User: The target is 7,8-dihydroneopterin aldolase from Kaistia.

Target sequence: MTDRIFINDLRFFGFHGVLPEEAVLGQRFRVDITAELDLAEAGRTDDLTKTVHYGEMAVLIEEIGRTHRYKLIEALAEAIAKAVFETYPPVERLTVRVTKPEAPVPLATGVISIEIERERPRD

Starting nanobody sequence: QLQLVESGGGLVQAGGSMRLSCAASGFPFIYLMGWHRQAPGKQRELVAKIIASSTTYDDSVKGRFTISRDNTKNTVYLQMNSLKVEDTAVYYCAALAIEGTDVEKYWGQGTQVTVSS

Here is the predicted structure of the unmutated complex.
Amino acid sequence: MTDRIFINDLRFFGFHGVLPEEAVLGQRFRVDITAELDLAEAGRTDDLTKTVHYGEMAVLIEEIGRTHRYKLIEALAEAIAKAVFETYPPVERLTVRVTKPEAPVPLATGVISIEIERERPRD
Amino acid sequence: QLQLVESGGGLVQAGGSMRLSCAASGFPFIYLMGWHRQAPGKQRELVAKIIASSTTYDDSVKGRFTISRDNTKNTVYLQMNSLKVEDTAVYYCAALAIEGTDVEKYWGQGTQVTVSS
Repeated sequence: MTDRIFINDLRFFGFHGVLPEEAVLGQRFRVDITAELDLAEAGRTDDLTKTVHYGEMAVLIEEIGRTHRYKLIEALAEAIAKAVFETYPPVERLTVRVTKPEAPVPLATGVISIEIERERPRD
Repeated sequence: QLQLVESGGGLVQAGGSMRLSCAASGFPFIYLMGWHRQAPGKQRELVAKIIASSTTYDDSVKGRFTISRDNTKNTVYLQMNSLKVEDTAVYYCAALAIEGTDVEKYWGQGTQVTVSS
């Protein structure tokens, strides 16, 4: 069992999607992430250097989501995961969920999400 | 071609000031820029970084160093005031660049800062 940091309900406006109207008009997105790392020493010592700066991580994720454009939210999720691993060495595993709460589909209800889980690259 | 080019290093008297610059070229979007330093016989350590408008500083430089970014030029600056001999190090620029699905961290070649007493 590995300790976890959760950053939930990160919202931003973006232009991801395959439809022309998504690329032109944009829509709101939600990102939820779970970062797995060892938090025991940080908790025992109250030492900021023994954890990751999760406020900064939230800003990084929000900026990527707001300023890039991908056709697939799976690709957005992959970019987020790579950026977190590159920026925060203690993180060993990351779960990224990307949600389109207001996807422009011909449905009265329903919320579309994807979720990926990635381990830190070993090579 | 992605390049990070540092400038502004050199010799400065203790108590003095110096400004480092790092220009990034080759990508339209760089999300994280920052400065690290490596003193002789020590490990490379973070000095300051900037993501969008969020800045982070090592405790040893808070109040003395200021990081800023000119997004129109993809250039990051480190203003170093009240310099101390222990600030002597090679200073490296770092950037996180994203193009499509490629996400990589890049490093400059480093610039020497020497603070004399």

Reply: Every structure and outcome here is predicted, and none is measured.

User: The first trial is I51R in the binder's CDR2, numbering each chain sequentially. I51 rests against target E56, V59 and L60. Does predicted binding drop?

Reply: Yes, it drops sharply. No reliable bound arrangement emerges, so arginine's contacts are unknown. A long, charged side chain probably suits the nonpolar helix surface at V59 and L60 poorly.

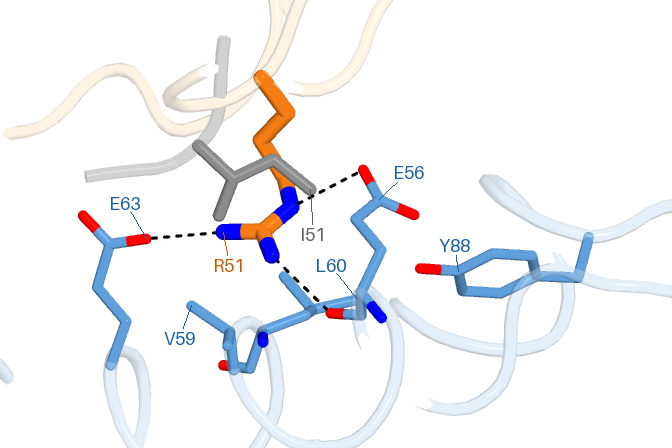
I51R near target E56, V59, L60, E63 and Y88, with the old side chain gray, the new one orange and target residues blue. In every panel, a dashed line is a polar contact in that particular model; a bond that most other predictions lack is treated as absent in the text.

User: G100 in CDR3 makes a backbone hydrogen bond to target Y70. Is G100I predicted to engage the target more strongly?

Reply: No, less strongly. The bond survives, while binder T101 gains target E78 and binder V103 trades target A79 for E86. A branched residue may strain this part of the loop.

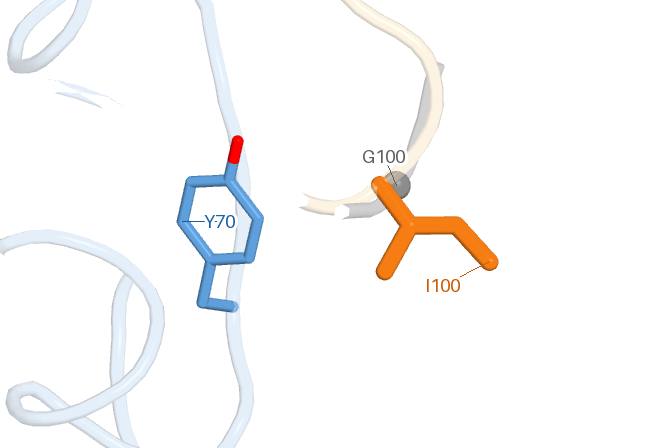
G100I beside target Y70.

User: Binder T56 hydrogen-bonds to target E56. What is the expected effect of T56I?

Reply: Essentially none, so threonine stays. Isoleucine lies against target H53 and E56, and binder L32 reaches target T87. The added packing may offset the lost hydrogen bond.

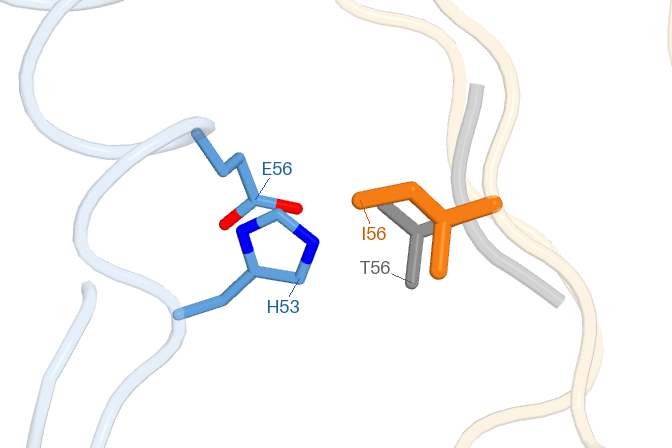
T56I beside target H53 and E56.

User: Judge G100M, at the glycine whose backbone bonds to target Y70. Does predicted binding drop?

Reply: No, it holds steady, and glycine stays. The bond persists, while contacts shift around binder F29 and Y31. Methionine, unlike isoleucine, has no branch next to the backbone, which may make it easier to accommodate.

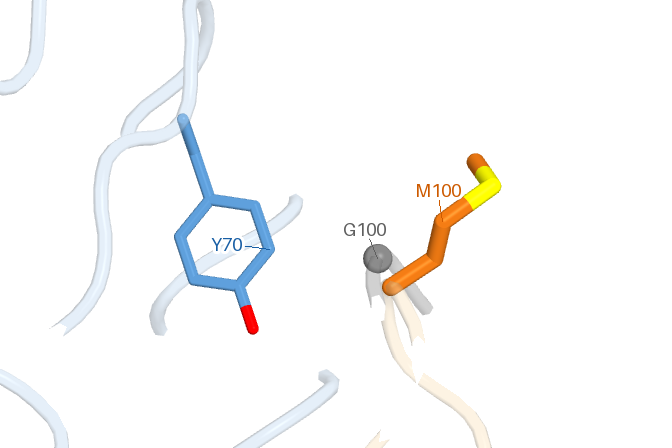
G100M beside target Y70.

User: S54 in CDR2 only grazes target V59. Is S54V predicted to bind more strongly?

Reply: Yes, more strongly, and it becomes the working design. Valine settles against target E56 and V59, although binder Y31 loses its hydrogen bond to target H68. A small nonpolar side chain probably covers V59 better than serine can.

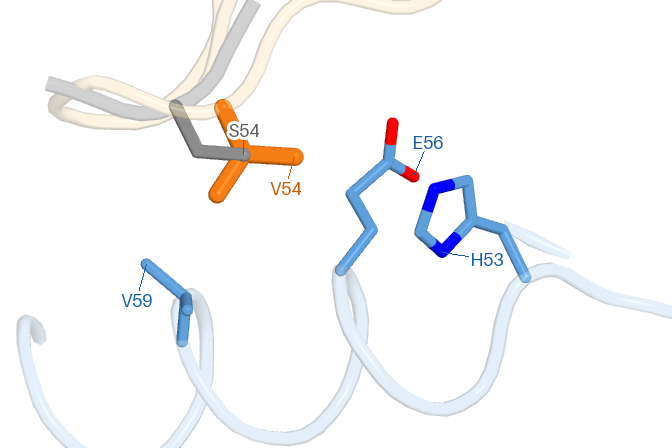
S54V near target H53, E56 and V59.

User: Y31 in CDR1 contacts target E63, I64 and H68 and hydrogen-bonds to T67. What should Y31D do to binding?

Reply: It is expected to enhance binding, and it joins the working design. Aspartate touches target E63 and H68 and hydrogen-bonds to H68. Binder F29, I51 and T101 gain target T67, E63 and A75 respectively, while binder V54 loses target E56 and binder V103 loses target A79. The gains may outweigh both these losses and the like charge of nearby E63.

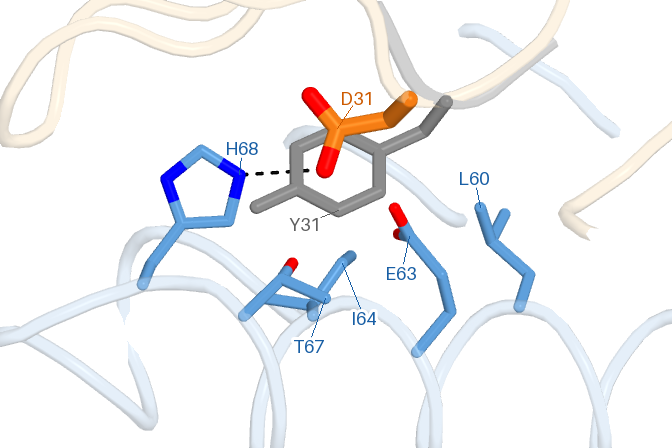
Y31D near target L60, E63, I64, T67 and H68.

User: I98 in CDR3 sits against target I64 and H68. Does modelled binding fall with I98L?

Reply: Yes, it falls. Leucine keeps I64 but loses H68, and binder I51 and L96 lose target E63 and A83 respectively. The two side chains are equal in size, so the position of the branch probably matters.

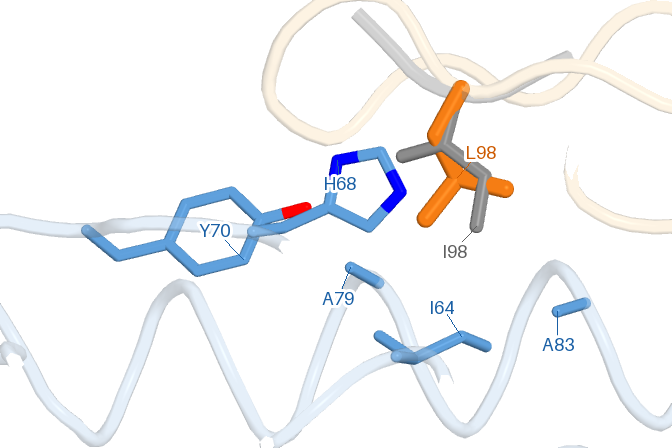
I98L near target I64, H68, Y70, A79 and A83.

User: V103 in CDR3 touches target K82 and A83. Is V103Y expected to grip the target more tightly?

Reply: No, far less tightly. Tyrosine adds target I64, H68 and A79, with a hydrogen bond to H68. However, binder D31, I51 and I98 lose packing against target H68, E63 and I64 respectively. The ring seems to win its contacts by displacing other binder residues.

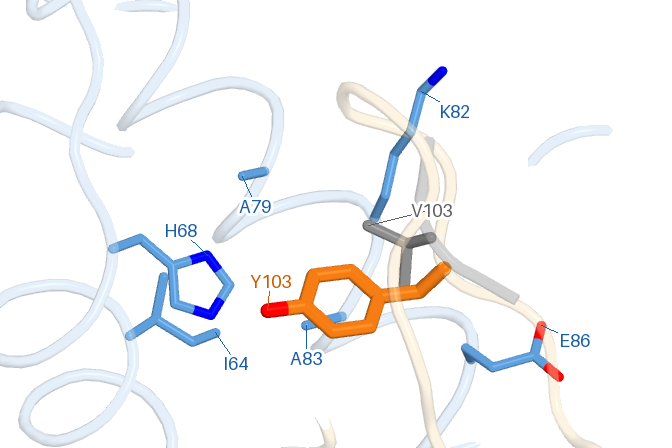
V103Y near target I64, H68, A79, K82 and A83.

User: A52 in CDR2 makes only glancing contact with target R66. What is the expected effect of A52W?

Reply: It is expected to diminish binding. Tryptophan also just brushes R66, so its bulk adds no real packing. The contacts do not explain the decline.

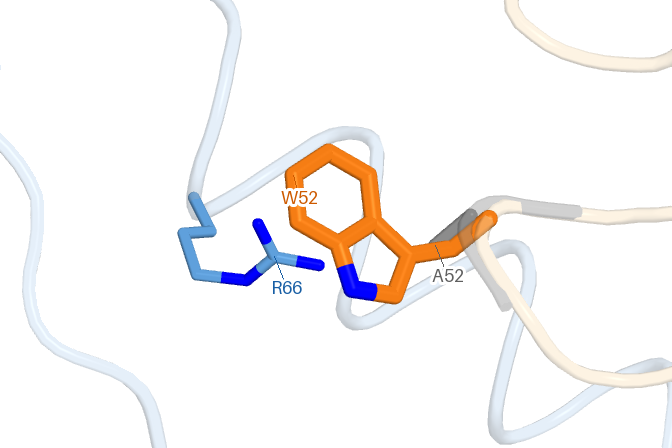
A52W beside target R66.

User: L96 in CDR3 leans on target A83 and E86. Judge L96H: does predicted binding drop?

Reply: Yes, steeply. Histidine keeps E86 but loses A83, and binder D31 and I51 both lose packing against target E63. Gains elsewhere, including a salt bridge from binder D102 to target K82, do not compensate. A polar ring is probably a poor partner for the methyl group of A83.

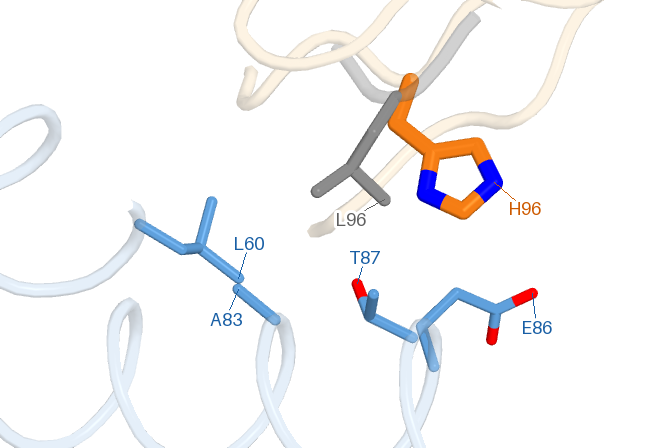
L96H near target L60, A83, E86 and T87.

User: Binder I51 now touches target E56, V59, L60 and E63. Is I51Y predicted to engage the target more strongly?

Reply: No, much less strongly. Tyrosine keeps the first three contacts and hydrogen-bonds to target E56 and Y88, but it loses E63, and binder D31 loses packing against target E63 and H68. The ring may be too bulky to let the binder seat closely.

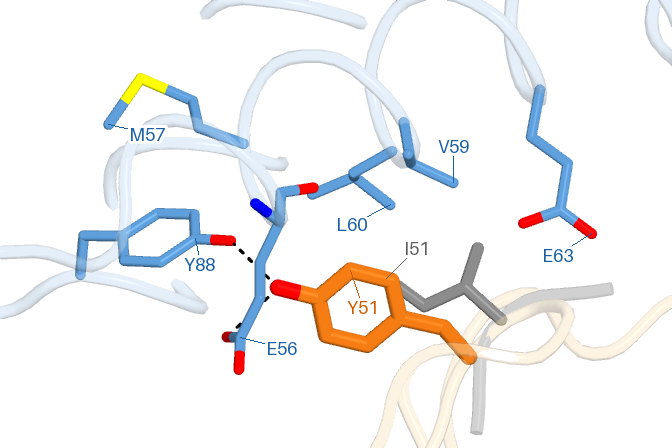
I51Y near target E56, V59, L60, E63 and Y88.

User: K49 in CDR2 lies against target E56 and forms a salt bridge with it. What is expected of K49R?

Reply: It is expected to enhance binding, and the working design takes it on. Arginine keeps the salt bridge without the packing, while binder T56 now nestles against target H53 and E56. Its broad charged group may pair with glutamate in a geometry that brings the loop closer.

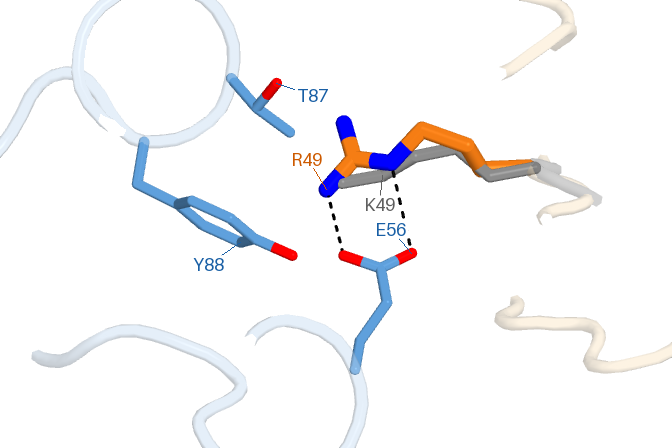
K49R near target E56, T87 and Y88.

User: Binder D31 sits against target E63 and H68, hydrogen-bonding to the latter. Does predicted binding drop with the reversion D31Y?

Reply: Yes, by a large margin. Tyrosine hydrogen-bonds to target T67 and H68, but binder F29 loses T67 and binder I51 loses target V59 and E63. Both directions of this substitution suggest that the smaller residue lets those side chains pack better.

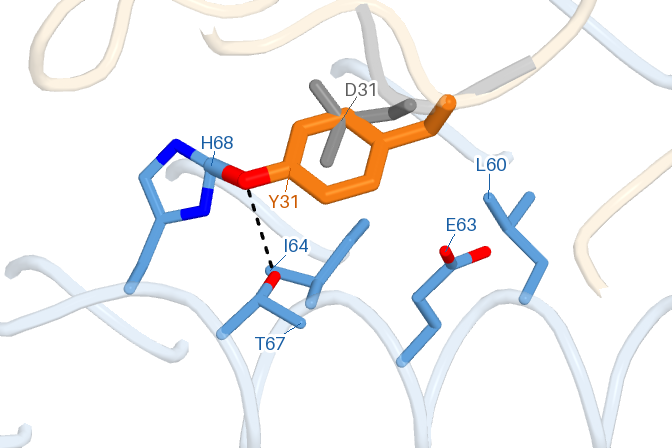
D31Y near target L60, E63, I64, T67 and H68.

User: Binder R49 forms a salt bridge with target E56. Is R49Y predicted to bind more strongly?

Reply: No, less strongly. Tyrosine touches E56 but cannot pair with its charge. That loss probably outweighs new contacts from binder F29 to target E63 and from binder L96 to target L60.

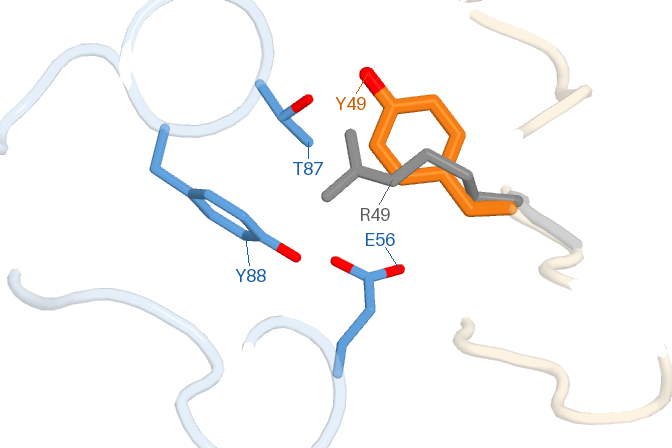
R49Y near target E56, T87 and Y88.

User: F29 in CDR1 rests on target T67 and H68. What should F29Y do to binding?

Reply: It is expected to have no real effect, so phenylalanine stays. Tyrosine keeps both contacts and adds packing and a hydrogen bond with target E63. That bond may only repay the cost of taking the polar groups away from water.

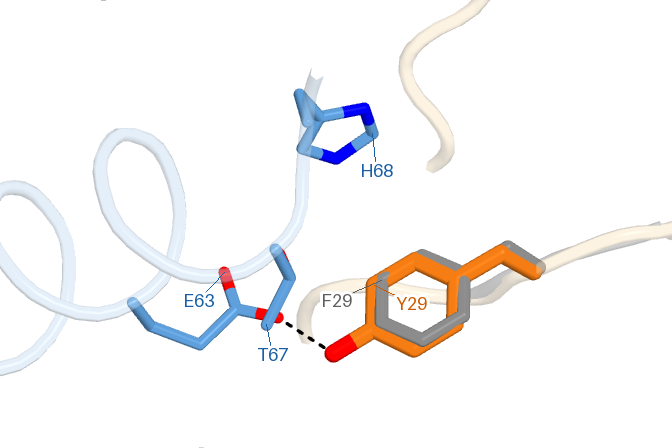
F29Y near target E63, T67 and H68.

User: Judge I51K, replacing the isoleucine that spans target E56, V59, L60 and E63. Does modelled binding fall?

Reply: Yes, it falls a long way. Lysine contacts only E63, forming a salt bridge, and binder D59 comes near the like-charged target D47. Charge pairing apparently cannot replace nonpolar cover for V59 and L60.

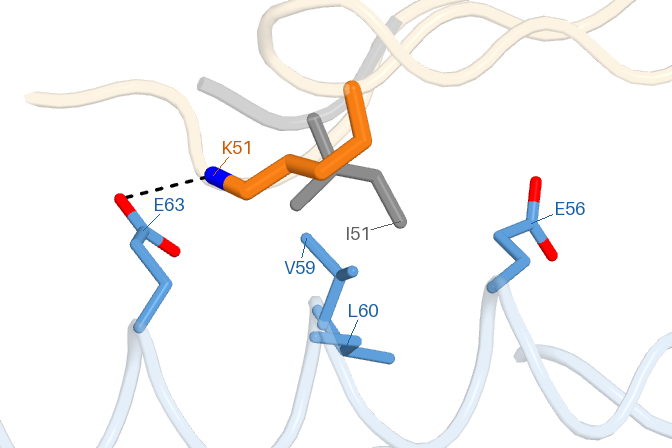
I51K near target E56, V59, L60 and E63.

User: Against that same target patch, is I51H expected to engage more strongly?

Reply: No, far less strongly. Histidine touches target V59 and L60 and hydrogen-bonds to E63, but loses E56. Binder F29, D31 and T101 also lose contacts. A flat, polar ring probably cannot reproduce isoleucine's fit.

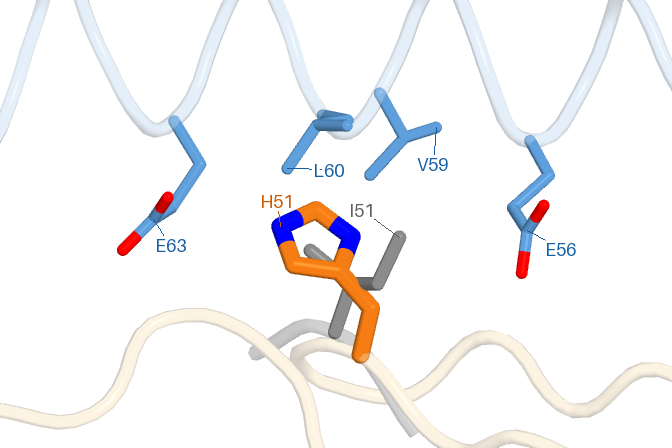
I51H near target E56, V59, L60 and E63.

User: What is the expected effect of I51F, which puts a nonpolar ring on that patch?

Reply: It is expected to diminish binding greatly. Phenylalanine keeps target E56, V59 and L60, but both it and binder D31 lose target E63, and binder F29 loses target T67. This suggests the site needs a compact shape as well as nonpolar character.

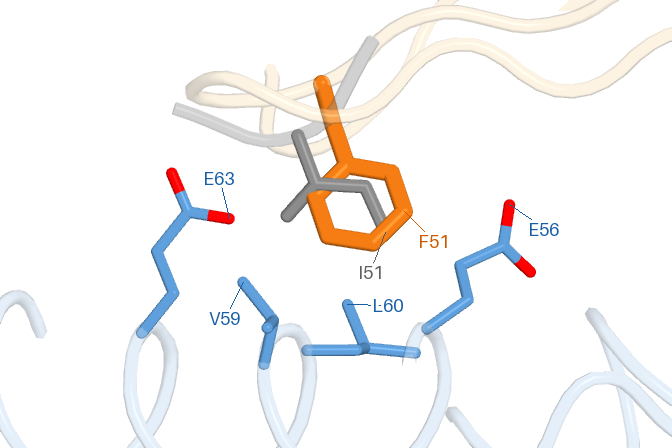
I51F near target E56, V59, L60 and E63.

User: R49M replaces the arginine paired with target E56. Does predicted binding drop?

Reply: Yes, it drops. Methionine touches target E56 and T87 without a salt bridge, and binder I51 loses E56. As with tyrosine, the missing positive charge is the likely cause.

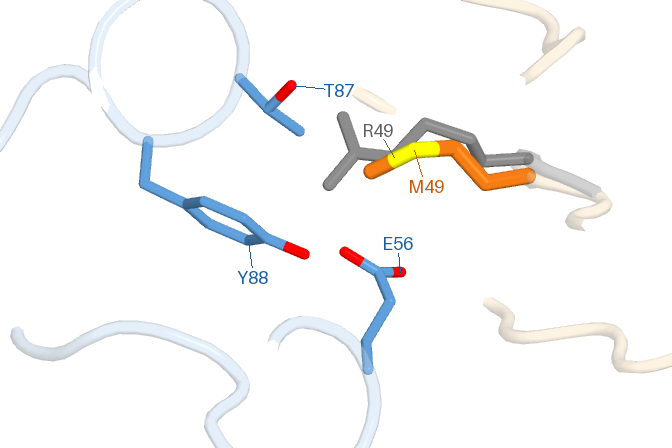
R49M near target E56, T87 and Y88.

User: Which design comes out best overall?

Reply: The working design with Y31D+K49R+S54V, which is predicted to bind far better than the start and has a confidently modelled interface.

Final sequence: QLQLVESGGGLVQAGGSMRLSCAASGFPFIDLMGWHRQAPGKQRELVARIIASVTTYDDSVKGRFTISRDNTKNTVYLQMNSLKVEDTAVYYCAALAIEGTDVEKYWGQGTQVTVSS

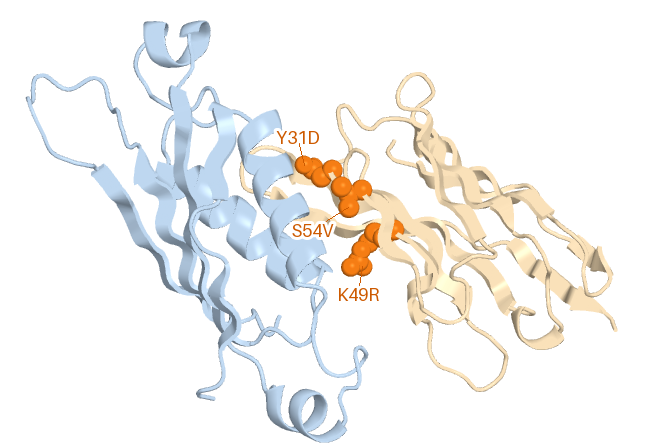
The final complex, with the target pale blue, the binder pale orange and the side chains that differ from the start as orange spheres.

User: What does this target want from a binder?

Reply: The predictions favor compact nonpolar side chains against its helices: binder I51 over target V59 and L60, V54 on target V59, L96 on target A83, I98 on target I64 and H68, and V103 on target K82 and A83.

Around these, they favor a positive charge at binder position 49, preferably arginine, to pair with target E56, and aspartate over tyrosine at 31, beside target H68. The backbones of binder G100 and T101 add hydrogen bonds to target Y70 and K82. There is some latitude, since F29Y, T56I and G100M are each about neutral.

They disfavor rings or positive charges at binder position 51, histidine at 96 and tyrosine at 103 most strongly, followed by uncharged residues at 49, tryptophan at 52, leucine at 98 and isoleucine at 100. Extra contacts at one position tend not to improve predicted binding when they disturb the packing of others.